Side-chain swaps in a nanobody against a Psychrosphaera response regulator

The target was a response regulator from an unclassified Psychrosphaera.

Target sequence: MINLLLVDDDQDDIYFFKQAVKKVALPINLSTYRDGKEICDYLAVNKDCENSIVLLDLNMPGIGGLETLRIIRQSLGLVTLPVLIYTTSKNVKDIEESYKIGASSYIKKLDTINEIAAFLKSVVGFWAIYNRAINT

Starting nanobody, numbered sequentially: QVKLEESGGGLVQAGGSLRLSCAASGSISSIGGMGWFRQAPGKEREFVADIRLSDGKTYYADSVKGRFTIYRDNYKNTVYLQMNSLKPEDTAVYYCNADEGRTLDVYWGQGTQVTVSS

Predicted structure:
């Protein structure tokens, strides 16, 4: 079971992502968080993240995605948690800064349910089967 | 726990119409969305349409836009899919689904067959 933590304030983007999860027959538990504060509060209490993957939008109200990533890596110390940026931004500075802070990957938001479904198959395949997490 | 009961499938000629119904019962207060997927033999499950129950916003697959209409009856906890201008490509088992809000717990009906003959 993969715990997929989608951090995004756009209800339509969340909605299409939900339909893609419904489409795939994969062991995914999806939870949604509306901003950086919500996900950081969750992670502060739930630090056992062995089977968790964060999908993080950069363009959110409040602290935004880059500061959220910084808190996850630096303040919470969750250095092995997969945090995948999932955003509309193609800005090179956003890409560079995300990786500098410690993003695990940078993904442009996908436009269709079928594209998101294919992405989910790849994410589960890579992180559930091939990725090595620290047993804590 | 939520139970979903579909009805309204059947055999229809191309160009015809059908209306599918999905009635929800049980612990329905937490349901945030209801809708339809379909699956043809040998193919993957495909999104068709959905309605967000809080505000009635509707969503459609591109392949059905303009031909299918999803709507609800709040008094009966029932969602309908009006299918017009049916094509042989619409032939599939249609599954009603319902989901909860922040945590994606999904409920599925048993499915209803729609067959569109040429």
């Amino acid at each position: 079971m993969i715990n997929l933590l989608l951090v995004d304030d756009d209800q339509d983007d969340i909605y299409f992502f939900k339909q893609a999860v419904k489409k795939v027959a994969l062991p995914i538990n999806l939870s949604t968080y509306r901003d950086g504060k919500e996900i950081c509060d969750y992670l502060a209490v739930n630090k056992d993240c062995e089977n968790s993957i964060v999908l993080l939008d950069l363009n959110m109200p409040g602290i935004g995605g880059l500061e959220t990533l910084r808190i996850i890596r630096q303040s919470l110390g969750l250095v092995t948690l997969p945090v995948l940026i999932y955003t509309t931004s193609k800005n090179v500075k956003d890409i560079e800064e995300s990786y500098k802070i410690g993003a695990s990957s940078y993904i442009k938001k996908l436009d269709t349910i079928n594209e998101i479904a294919a992405f989910l198959k790849s994410v589960v395949g890579f992180w559930a089967i091939y990725n090595r997490a620290i047993n804590t | 726990q939520v139970k979903l009961e579909e009805s309204g499938g059947g055999l229809v000629q191309a160009g015809g119409s059908l209306r599918l119904s999905c009635a929800a019962s049980g612990s329905i207060s937490s349901i945030g969305g209801m809708g339809w997927f379909r699956q043809a033999p040998g193919k993957e499950r495909e999104f068709v349409a959905d309605i967000r129950l809080s505000d009635g916003k509707t969503y459609y697959a591109d392949s059905v836009k303009g031909r299918f209409t999803i709507y609800r009856d709040n008094y009966k906890n029932t969602v309908y899919l009006q299918m017009n201008s049916l094509k042989p490509e619409d032939t599939a088992v249609y599954y009603c689904n319902a989901d909860e809000g922040r945590t994606l717990d999904v409920y599925w009906g048993q499915g209803t067959q729609v067959t569109v003959s040429s």

All structures and binding effects here are computed estimates that only experiments could confirm.

The first round made the swap G101→R in the nanobody's CDR3, where the glycine backbone hydrogen-bonded to target K18. Against the starting design, which was the initial baseline, predicted binding was far worse. The variant could not be placed reliably on the target, so no contacts explain the loss, though the loop may need glycine's small size or flexibility.

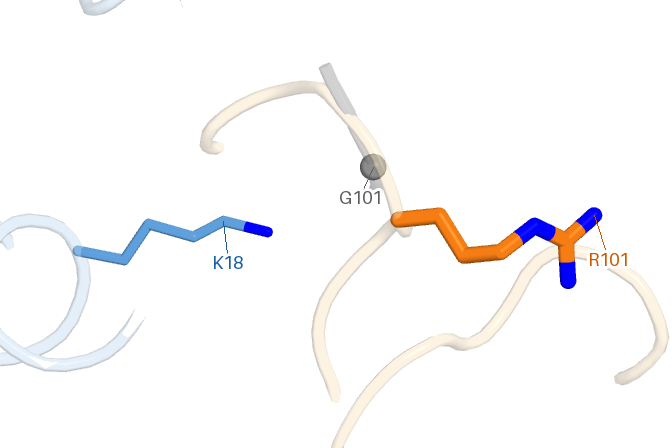
G101→R beside target K18, with the old side chain gray, the new one orange and target residues blue. The close-ups each come from a single predicted structure, whose polar contacts are dashed; the description keeps to bonds found in a majority of the models.

Round two combined Y59→F in CDR2 with E100→R in CDR3. Y59 had hydrogen-bonded to target D12 and rested against Y15 and F16, while E100 only grazed target K18. The predicted effect was an improvement, and both swaps entered the baseline. F59 lay against target Y15, R100 made no lasting contact, and binder R52 gained a hydrogen bond to the backbone of target Q11. Neither swap can be credited alone.

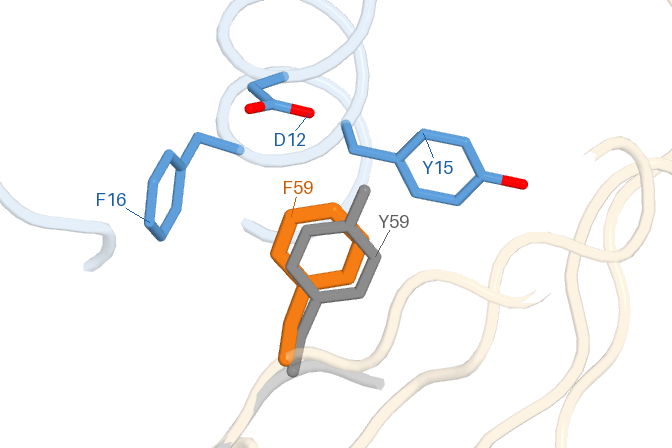
Y59→F with target D12, Y15 and F16.

Round three tried L104→V in CDR3. The leucine nestled against target K18, V21 and L30 and shared a backbone hydrogen bond with L30. The swap reduced predicted affinity and was dropped. Valine kept the backbone bond but lost V21, suggesting it was too short to cover this nonpolar patch.

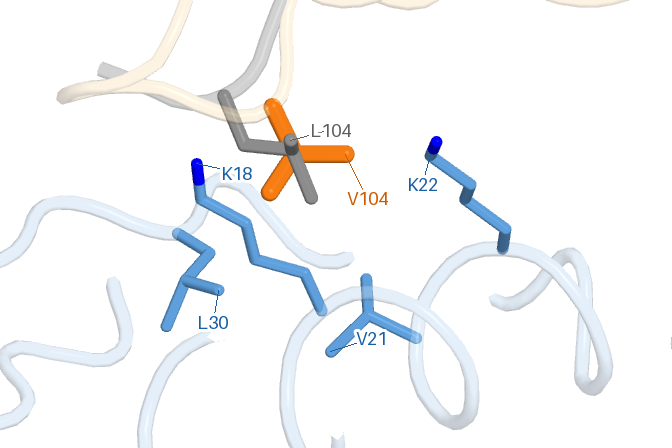
L104→V with target K18, V21, K22 and L30.

Round four paired F59→Y with T103→N. F59 touched target Y15, and T103 in CDR3 brushed target L30 and S31. Modelled recognition of the target was about equal to that of the baseline, which stayed unchanged. Tyrosine regained target D12 and F16, and N103 hydrogen-bonded to target S31. However, binder R52 lost its contacts with target Q11 and Y15, and binder N97 stopped packing against target K22. Gains and losses may have cancelled.

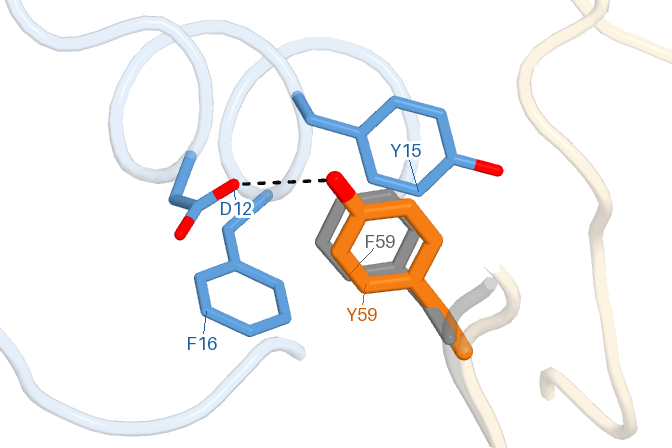
F59→Y with target D12, Y15 and F16.

Round five made G32→S in CDR1, where glycine lightly touched target Y15. The swap was predicted to benefit binding and was carried forward. Serine only grazed target K18, but binder T103 gained a hydrogen bond to target S31, while binder R52 and N97 lost some packing. The benefit was probably indirect, perhaps because serine, being less flexible than glycine, changed how the loops settled.

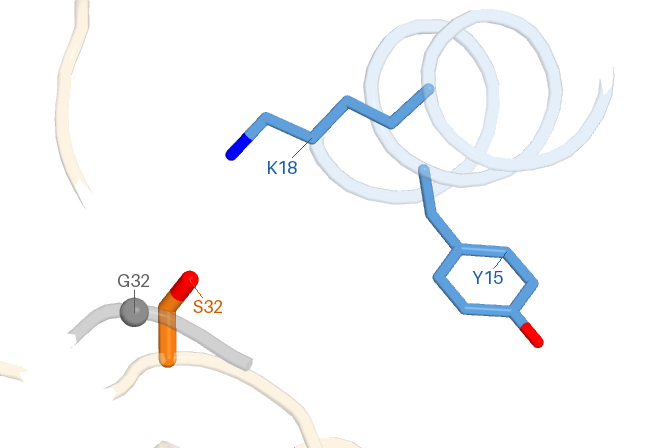
G32→S with target Y15 and K18.

Round six applied L104→V to this new baseline, in which leucine still contacted target K18, V21 and L30. The swap strongly disfavored binding in the model and was discarded. Valine again missed V21, and the bond from T103 to target S31 disappeared. New contacts from binder D99 and G101 to target K18 apparently could not compensate.

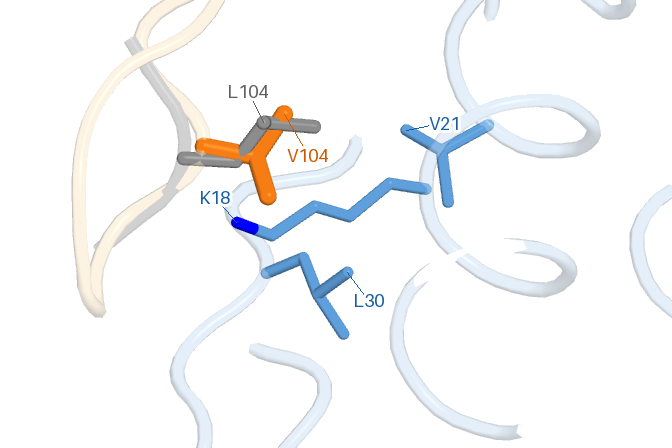
L104→V with target K18, V21 and L30.

Round seven tested V106→F in CDR3, where valine leaned on target K22. Predicted binding came out far worse than the baseline's, so valine stayed. Phenylalanine also lay against K22, but binder R102 and T103 lost hydrogen bonds to target T32 and S31. The bulky ring may have shifted CDR3 against that target strand.

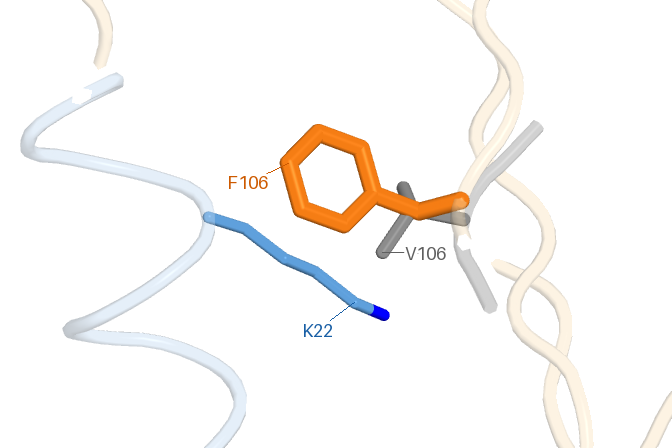
V106→F with target K22.

Round eight combined D50→Y in CDR2 with R102→S in CDR3. D50 sat against target Y15, while R102 hydrogen-bonded to target T32, lay against R34 despite their like charges, and formed a salt bridge with E38. The effect was a large reduction in predicted binding, and neither swap was kept. No dependable bound structure emerged. Serine could not have replaced the salt bridge, and tyrosine may have crowded the interface, but their effects cannot be separated.

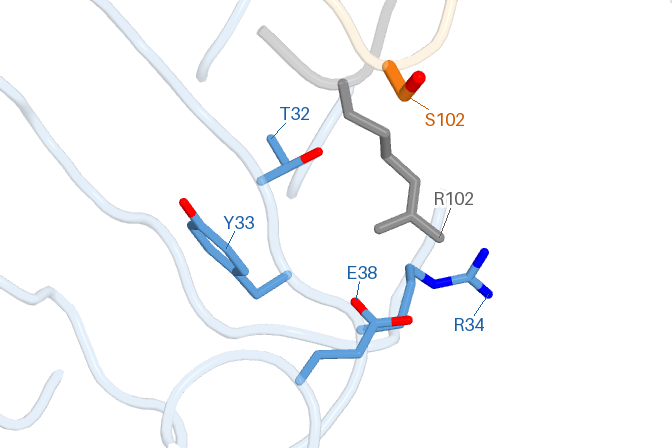
R102→S, laid onto the earlier design's pose, with target T32, Y33, R34 and E38.

Round nine made F59→L, at a point when the ring touched both Y15 and F16 on the target helix. The swap enhanced predicted affinity and joined the baseline. Leucine kept both contacts. Binder D50 gained a backbone hydrogen bond to target Y15, packing against Q19 and a salt bridge with K22, although binder K57 lost its salt bridge with target D12. A smaller nonpolar side chain plausibly let CDR2 fit the helix more closely.

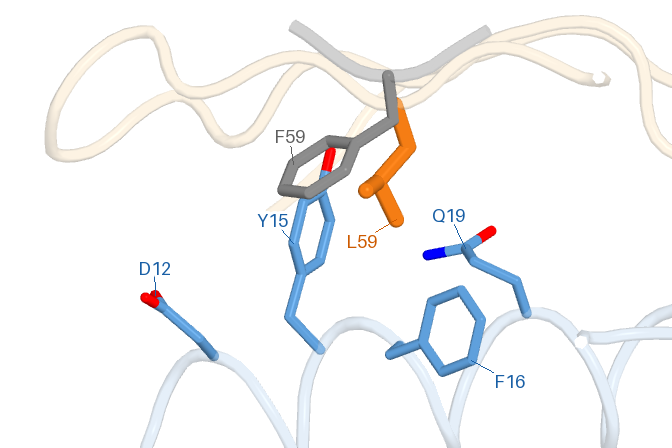
F59→L with target D12, Y15, F16 and Q19.

Round ten brought L104→V into the L59 baseline, with L104 still against target K18, V21 and L30. Modelled recognition was poorer, and leucine was retained. This time valine reached all three residues, but its backbone bond with L30 was lost, as was the bond from T103 to target S31. The shorter side chain seemed unable to reach V21 while its backbone stayed paired with the strand.

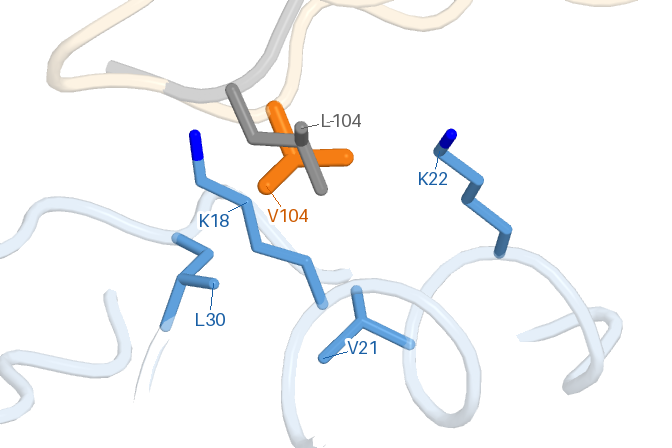
L104→V with target K18, V21, K22 and L30.

Round eleven tried V106→F on the same baseline, where valine still rested on target K22. The swap was computed to be detrimental and was left out. The ring only skimmed K22, and T103 again lost target S31, consistent with a site better suited to a compact side chain.

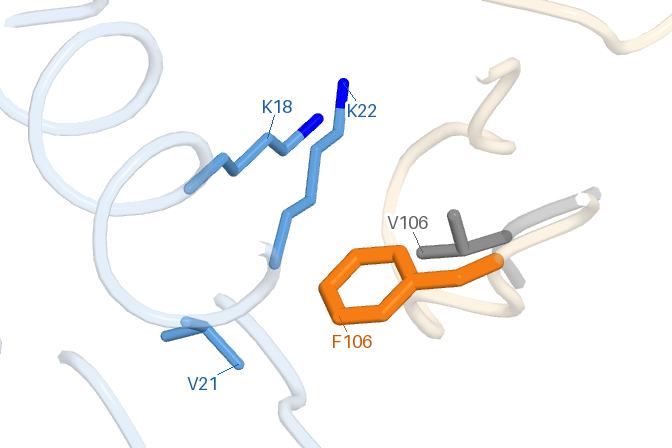
V106→F with target K18, V21 and K22.

Round twelve made L104→E, replacing the leucine that covered target K18, V21 and L30. This was predicted to disfavor binding strongly, and the baseline stood. Glutamate held only L30, including the backbone bond, and formed no salt bridge with K18. Binder D99 also lost its own bridge to that lysine. A charged group was probably costly on a patch that offered mostly hydrocarbon, including the lysine's long stem.

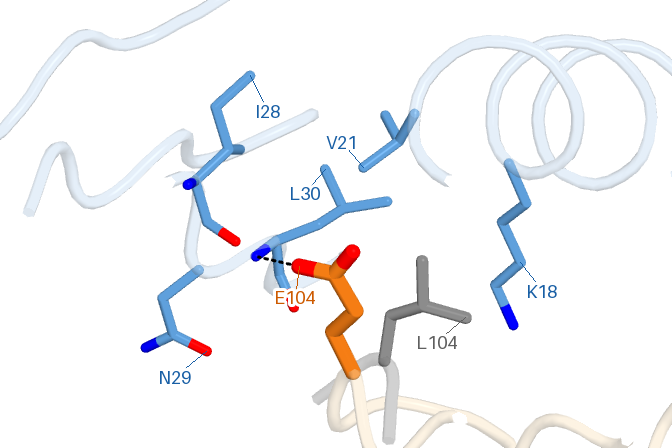
L104→E with target K18, V21, I28, N29 and L30.

Round thirteen tested L104→I, exchanging the leucine on that same patch for its isomer. Predicted binding was worse than the baseline's, and the swap was dropped. Isoleucine kept all of leucine's contacts and added target K22, yet binder R102 and T103 lost hydrogen bonds to target T32 and S31. Branching next to the backbone, as in valine, may have disturbed the loop's alignment with the strand.

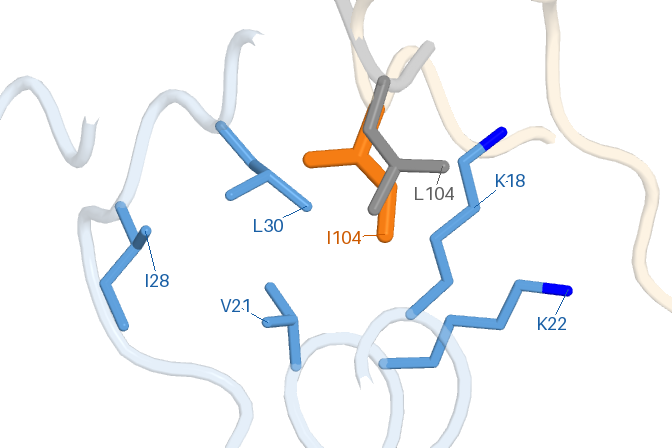
L104→I with target K18, V21, K22, I28 and L30.

Round fourteen made L59→Y, where leucine sat against target Y15 and F16. The computed effect was a large reduction in binding, so leucine remained. Tyrosine touched both rings and hydrogen-bonded to target D12, and binder K57 regained its salt bridge there. However, binder D50 and R52 lost backbone bonds to target Y15, and R52 lost target Q11, as in round four. Accommodating tyrosine seemed to cost CDR2 more than the D12 contacts returned.

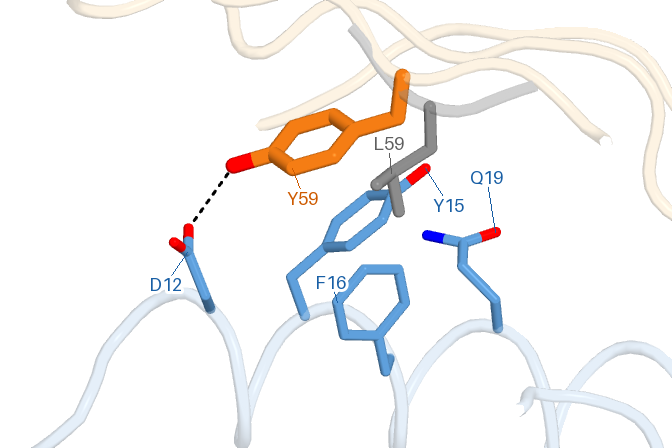
L59→Y with target D12, Y15, F16 and Q19.

Round fifteen paired S32→G with L104→T. S32 grazed target K18, and L104 contacted target K18, V21 and L30. The pair reduced predicted affinity and was not adopted. Glycine made no steady contact, while threonine added a hydrogen bond to the L30 backbone but lost K18 and V21. T103 also lost target S31. Either swap could have contributed.

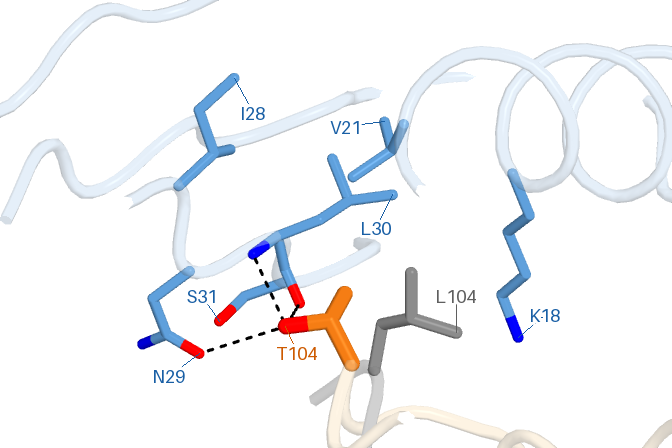
L104→T with target K18, V21, I28, N29, L30 and S31.

The best design was the baseline from round nine, carrying G32→S, Y59→L and E100→R. It was predicted to bind far better than the start, with a confidently modelled interface.

Final nanobody: QVKLEESGGGLVQAGGSLRLSCAASGSISSISGMGWFRQAPGKEREFVADIRLSDGKTLYADSVKGRFTIYRDNYKNTVYLQMNSLKPEDTAVYYCNADRGRTLDVYWGQGTQVTVSS

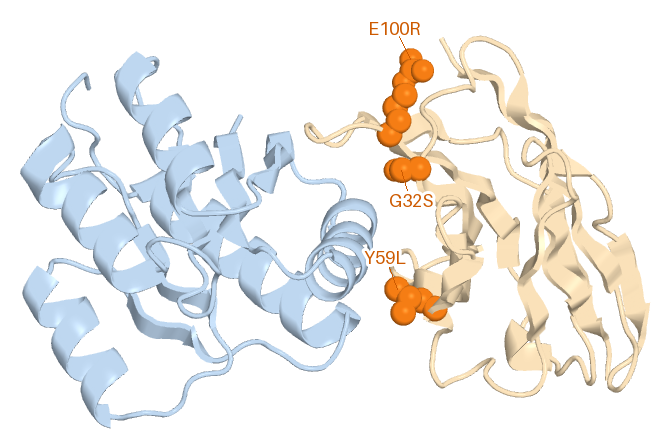
The final complex, with the target pale blue, the binder pale orange and side chains that differ from the start as orange spheres.

The predictions favor a binder that holds both the target helix around Y15 and the strand from L30 to T32. At the helix, they prefer leucine at binder position 59 to either aromatic residue tried, with binder D50 and R52 hydrogen-bonding nearby. Acidic binder residues E44, D50 and D99 meet the target's lysines, while framework F37, F47 and W108 supply packing. Serine is favored over glycine at binder position 32, whereas R100 was never tested alone.

Along the strand, the predictions favor leucine at binder position 104, with T103 bonding to target S31 and R102 reaching target T32 and E38. They also favor keeping binder G101 and a compact V106. They argue against arginine at 101, phenylalanine at 106, and shorter, charged or beta-branched residues at 104, and more generally against gaining a local contact at the expense of a neighboring residue's hydrogen bonds.